Designing a minibinder against a DUF3813 domain-containing protein

The target is a DUF3813 domain-containing protein from Aneurinibacillus.

Target sequence: MRNQLVQDAQQSLNNAFQAVSQLEGTPNEKQVMNSARNAMEHARRAIEQVRSHGEEQTVDEMERQIEQLQARFESAQDDSAKHIN

Starting binder: SDDDKKRILRQRKAKLKQFRDYVNQNRSQISSKKYRILKEWIEFLLDWIENVLSSDDEDQMDQAIDNLQSSLSDLAKIMKDALKDN

Co-folded model of the target and the binder:
């Protein structure tokens, strides 16, 4: 159902927000980094399911949000590399 | 019931808006990084609630209600920690 796909994507995005925010607080933890990477990957798959069912306006906003989280993830990785020095 | 779930969601939306105001009022007390984390997540949740309220779908309402309680708790902890670090 279209409502179920959007619901799954919103849930997956919320999980990604939580996981990336957790990574930003504990950037040196490999399990936290892997969890954030997996949460973002899951969210991307869920967004793609919504896109394949023609929900253009909803998908555009979801894609902006996942790109914001990707940038934050990459920044947290860079901070982790510097801190490990 | 449907009416009860909408009432809960509207209450959670109001609480989240109050939390957003609190974060903005204390913007100078927290780092730019922490402000961005809080702002982006808060705005996502507000949009999610509005979409669910517009959908009239009870399953979406249930899912949002469950997730909002946990997310609000996480946001409060992030803000509390952000104020301590400053």
């Amino acid at each position: 159902m279209r409502n179920q796909l959007v619901q799954d994507a919103q849930q997956s995005l919320n999980n990604a927000f939580q996981a990336v925010s957790q990574l930003e607080g504990t950037p040196n933890e490999k399990q936290v980094m892997n969890s954030a990477r997996n949460a973002m990957e899951h969210a991307r798959r869920a967004i793609e399911q919504v896109r394949s069912h023609g929900e253009e306006q909803t998908v555009d906003e979801m894609e902006r949000q996942i790109e914001q989280l990707q940038a934050r993830f990459e920044s947290a990785q860079d901070d982790s590399a510097k801190h490990i020095n | 019931s449907d009416d009860d779930k909408k009432r809960i969601l509207r209450q959670r939306k109001a609480k989240l808006k109050q939390f957003r105001d609190y974060v903005n009022q204390n913007r100078s007390q927290i780092s730019s990084k922490k402000y961005r984390i809080l702002k982006e997540w808060i705005e996502f949740l507000l949009d999610w609630i509005e979409n669910v309220l517009s959908s009239d779908d009870e399953d979406q309402m249930d899912q949002a209600i469950d997730n909002l309680q946990s997310s609000l708790s996480d946001l409060a902890k992030i803000m509390k920690d952000a104020l301590k670090d400053n």

All structures and outcomes here are computed predictions, and none has been checked by experiment.

What does Glu40Phe + Asp57Leu do to the starting binder? Glu40 forms a salt bridge with target Arg72, while Asp57 sits in a loop with no lasting target contact. The candidate is predicted to bind far more weakly, with no reliable placement on the target, and is dropped. Phenylalanine cannot pair with arginine's charge, which may be part of the cost.

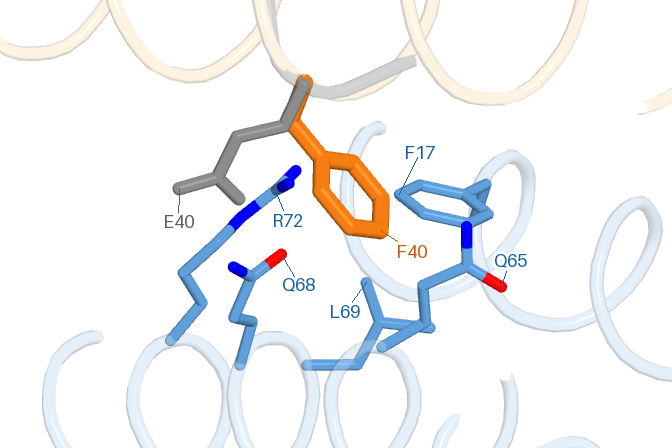
Glu40Phe overlaid on the earlier pose near target Phe17 and Arg72, with the old side chain gray, the new one orange and target residues blue. In every panel, a dashed line is a polar contact in that particular model; only those that persist from model to model count as bonds in the text.

How about Arg36Lys + Ser71Arg? Binder Arg36 rests against target Arg72 despite their like charges, and Ser71 hydrogen bonds to target Asn14. Predicted binding is much worse, with no trustworthy pose, so neither mutation stays. Arginine may be too bulky for serine's spot, though the two effects cannot be separated.

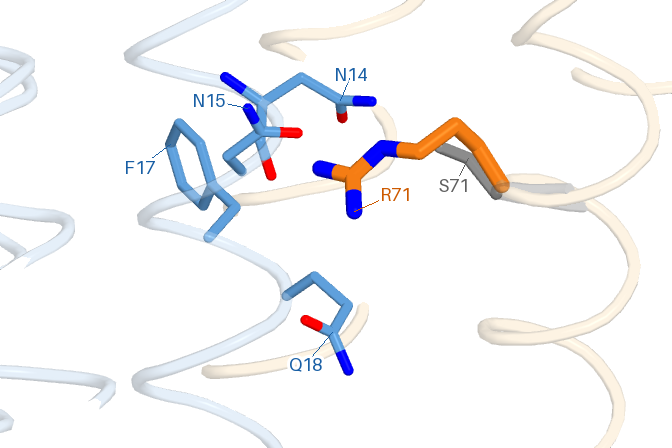
Ser71Arg overlaid on the earlier pose near target Asn14 and Gln18.

What happens with Lys33Val + Asn51Tyr? Binder Lys33 makes a salt bridge with target Asp79, and Asn51 grazes target Gln10. This candidate is predicted to bind much more weakly and is discarded. Its position is uncertain, but losing the charge pair or crowding Gln10 could contribute.

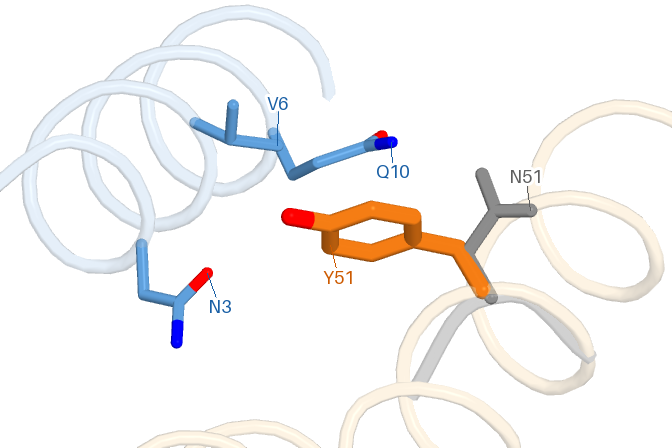
Asn51Tyr overlaid on the earlier pose near target Asn3, Val6 and Gln10.

And Lys33Asp + Phe44Tyr? Alongside Lys33's salt bridge, this alters binder Phe44, which lies against target Gln10, Leu13, Asn14 and Phe17. Predicted binding falls steeply, no clear pose emerges, and the starting design stands. Aspartate might repel target Asp79, and tyrosine brings a hydroxyl to a partly greasy patch.

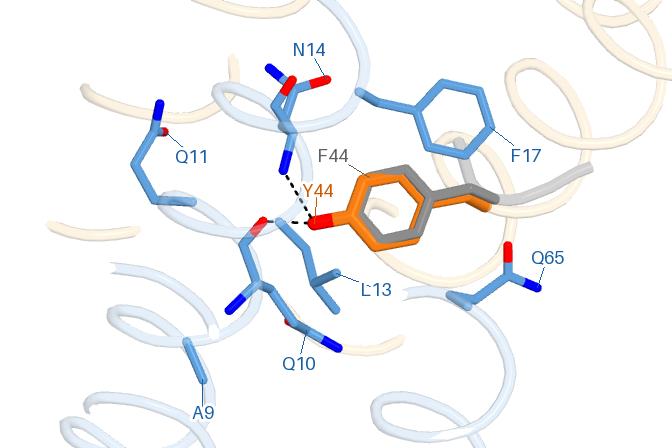
Phe44Tyr beside target Gln10, Leu13, Asn14 and Phe17.

What comes of Ser32Glu + Val52Arg? Both positions are on the binder's second helix, and neither touches the target consistently. The candidate is predicted to bind more tightly and becomes the best design so far. Glu32 makes no regular contact, but Arg52 leans on target Gln7 and hydrogen bonds to it, plausibly thanks to its longer reach. The gain comes despite lost contacts, including binder Glu40's salt bridge.

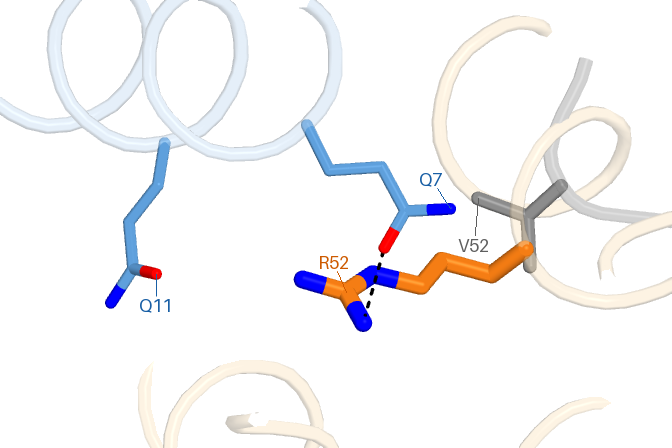
Val52Arg beside target Gln7 and Gln11.

How does Trp41Tyr + Asn67Gln fare on this background? Binder Trp41 hydrogen bonds to target Asn14 and covers Phe17 and Gln18, while Asn67, on the third helix, only brushes the target. The pair is predicted to bind far worse, without a dependable pose, and is rejected. Tyrosine may be unable to match both tryptophan's breadth and its hydrogen bond geometry.

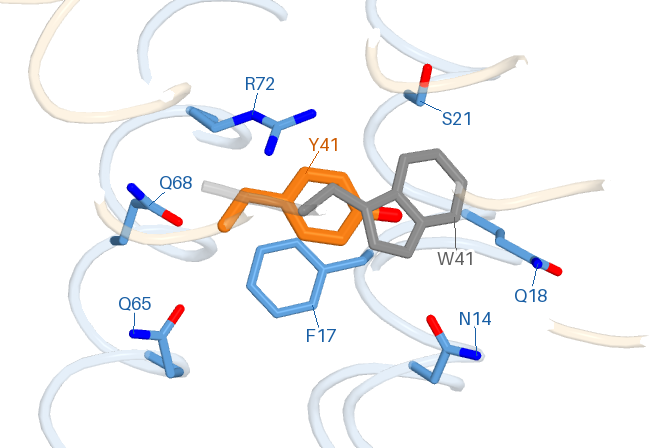
Trp41Tyr beside target Asn14, Phe17 and Gln18.

What about Arg52Val + Lys80Asp? Binder Arg52 holds target Gln7, whereas Lys80 has no stable contact. The candidate is predicted to bind more weakly and is set aside. Val52 hardly reaches Gln7, Asp80 adds no contact, and binder Ser70 loses a hydrogen bond to target Gln18. Glu40's salt bridge returns but apparently does not compensate.

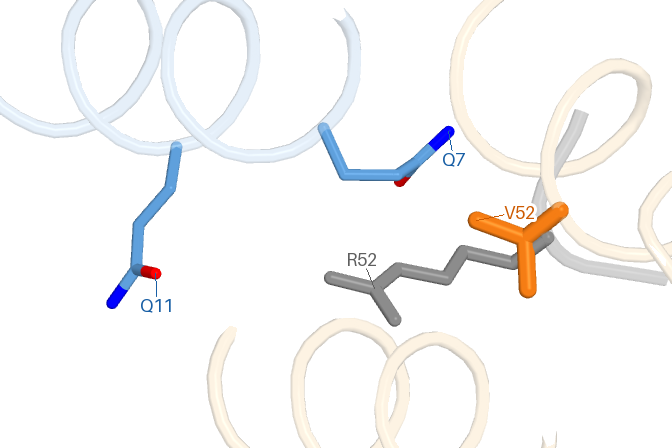
Arg52Val beside target Gln7 and Gln11.

Where does Phe44Tyr + Asp74Ala lead? Binder Phe44 now also touches target Gln65, and Asp74 hydrogen bonds to target Gln18. Much weaker binding is predicted, with no settled pose, so both mutations are dropped. Tyr44 has appeared in two steep declines, hinting that its hydroxyl fits poorly, though it had company each time.

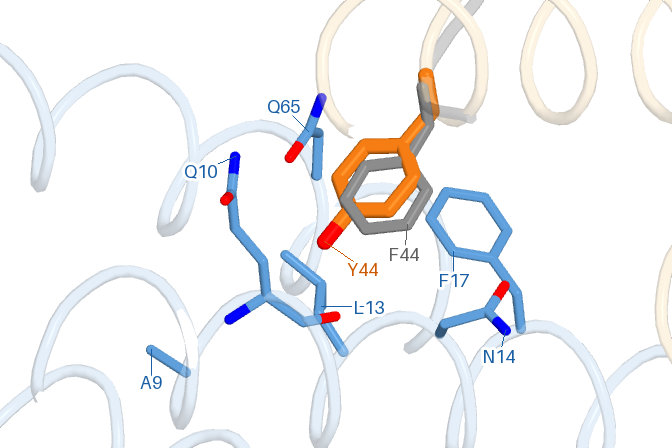
Phe44Tyr overlaid on the earlier pose near target Leu13, Phe17 and Gln65.

What does Arg52Val do alone? It replaces the binder arginine bonded to target Gln7 while keeping Glu32. Predicted binding is worse, so arginine stays. Valine again only skims Gln7, and this isolated change supports crediting Arg52 for the earlier gain.

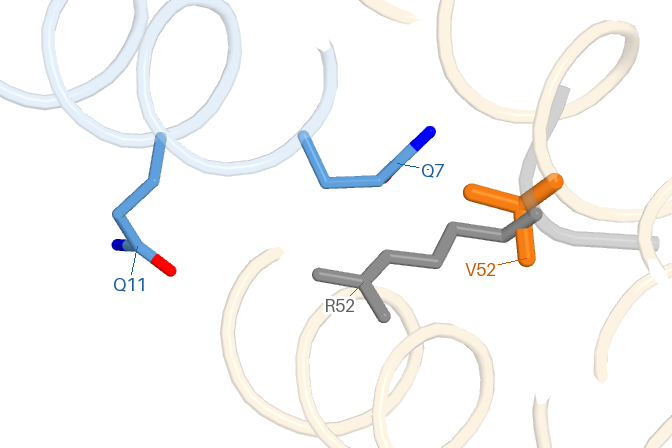
Arg52Val as a single mutation, beside target Gln7 and Gln11.

What is the effect of Asp47Trp + Asp74Phe? Binder Asp47 makes only glancing contact with target Gln10, and Asp74 has its hydrogen bond to target Gln18. This candidate is predicted to bind better and takes over as the best design so far. Trp47 spreads across target Gln10, Thr58, Glu61, Met62 and Gln65, and Phe74 lies on Gln18, although Arg52 lets go of target Gln7. The rings probably help by burying more surface, since even polar side chains such as glutamine have carbon stretches to lie against. Removing an acid near target Glu61 may also help.

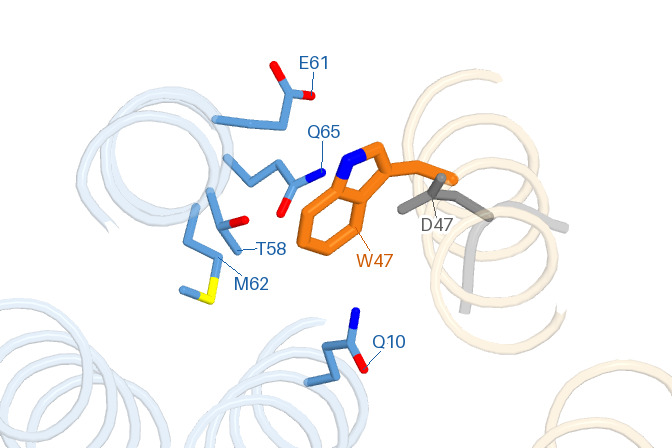
Asp47Trp beside target Gln10, Thr58, Glu61, Met62 and Gln65.

How does the design respond to Glu40Trp + Gln63Thr? Here binder Glu40 touches target Gln68 and again pairs with Arg72, while binder Gln63 hydrogen bonds to target Gln11. The candidate is predicted to bind much worse, cannot be placed reliably, and is discarded. Both aromatics tried at 40 accompany large losses, perhaps because of bulk or the missing charge, but neither was tested alone.

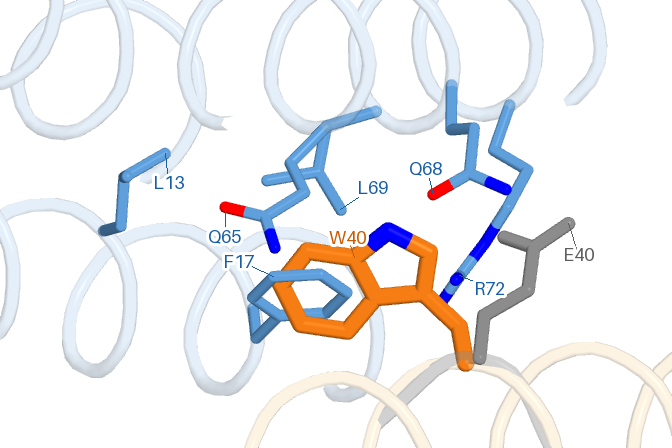
Glu40Trp overlaid on the earlier pose near target Phe17, Gln68 and Arg72.

What about Gln60Leu by itself? Binder Gln60, on the third helix, hydrogen bonds to target Gln4 and touches Gln7. With leucine the binder is predicted to bind more tightly, making this the best design so far. Leu60 nestles against target Asn3, Gln4 and Gln7, and its backbone hydrogen bonds to Gln7. Binder Arg52 also regains its bond to Gln7, while a few other contacts go. Snug nonpolar contact seems worth more here than an exposed hydrogen bond that water can replace.

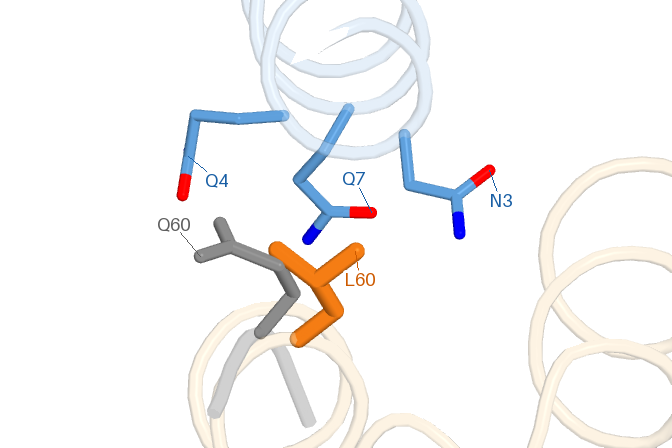
Gln60Leu beside target Asn3, Gln4 and Gln7.

What follows from Leu60Phe + Ser71Leu? Binder Leu60 sits against the start of the target's helix, and Ser71 still bonds to target Asn14. Predicted binding is far weaker, with no credible pose, and the pair is rejected. Both larger replacements for Ser71 coincide with large losses, suggesting limited room, though Phe60 could also be responsible.

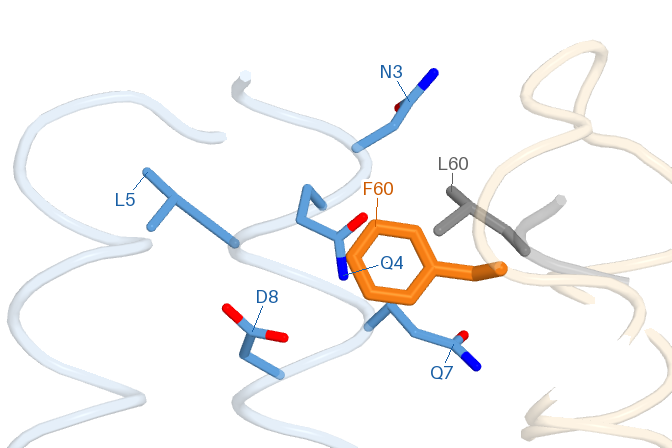
Leu60Phe overlaid on the earlier pose near target Asn3, Gln4 and Gln7.

And Leu45Phe + Trp47Ala? Binder Leu45 just grazes target Asn14, while Trp47 bridges target Gln10 and the stretch from Thr58 to Gln65. The candidate is predicted to bind far worse, its pose is unresolved, and it is dropped. Alanine presumably leaves that patch bare, but Phe45 may share the cost.

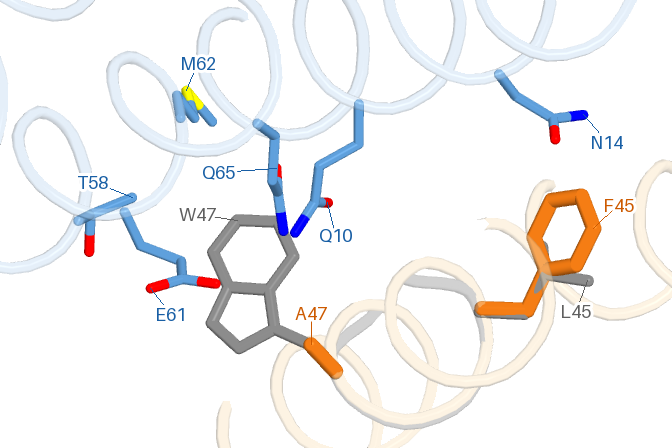
Leu45Phe + Trp47Ala overlaid on the earlier pose near target Gln10, Asn14 and Met62.

What does Trp47Leu do on its own? It puts a smaller nonpolar side chain in place of the binder ring covering that same patch. Much weaker binding is predicted, without a well-defined pose, so tryptophan stays. Being greasy is apparently not enough, and the ring's size and shape seem to matter.

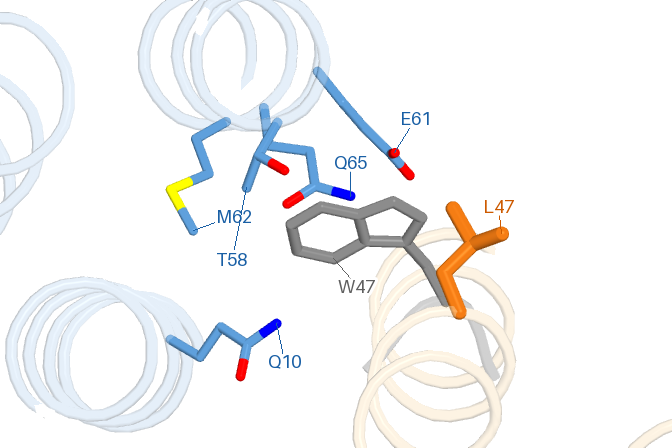
Trp47Leu beside target Gln10, Thr58, Glu61, Met62 and Gln65.

What happens with Trp47Asp + Phe74Asp? These restore the binder's original aspartates, replacing Trp47 on its broad patch and Phe74 on target Gln18 and Gln22. The candidate is predicted to bind much more weakly and is not kept. It retains a pose, but Asp47 offers only a hydrogen bond to target Gln10, Asp74 scarcely meets the target, and binder Glu40 loses its salt bridge. The lost coverage is a likely cause.

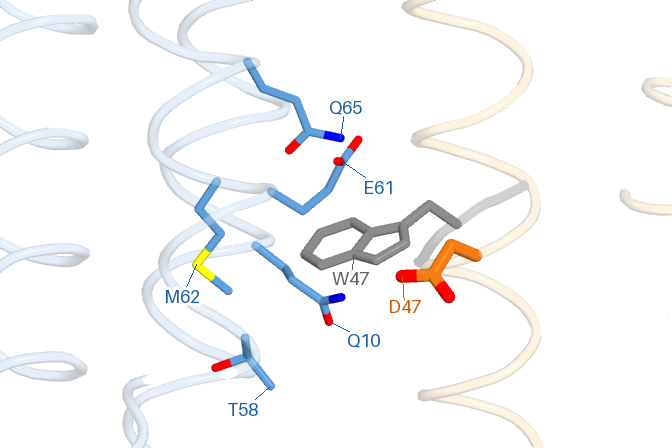
Trp47Asp beside target Gln10, Thr58, Glu61, Met62 and Gln65.

The best design overall carries Ser32Glu + Asp47Trp + Val52Arg + Gln60Leu + Asp74Phe. It has a confidently modelled interface and is predicted to bind far better than the start.

Final binder: SDDDKKRILRQRKAKLKQFRDYVNQNRSQISEKKYRILKEWIEFLLWWIENRLSSDDEDLMDQAIDNLQSSLSFLAKIMKDALKDN

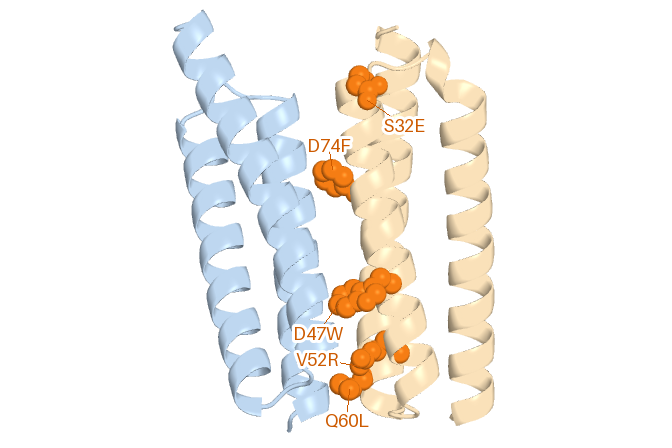
The final complex, with the target pale blue, the binder pale orange and the mutated side chains as orange spheres.

For this glutamine-rich helical target, the predictions favor broad aromatic coverage with a few well-placed polar contacts. Binder Trp41, Phe44 and Trp48 form the core along target Gln7 to Gln18, and Trp47 extends it toward Met62. Single mutations support tryptophan at binder position 47, a long hydrogen bond donor such as arginine at 52, and leucine at 60, the latter two meeting target Gln7. Evidence from paired mutations, which is less certain, favors phenylalanine at 74 over target Gln18 and Gln22, glutamate at 40 facing target Arg72, and a small polar serine at 71 facing target Asn14.

The predictions argue against shrinking Trp47, returning to valine at 52, or restoring both aspartates at 47 and 74. More tentatively, they discourage tyrosine at 41 or 44, aromatics at 40, bulk at 71, and valine or aspartate in place of Lys33, which in the final design contacts target Glu24.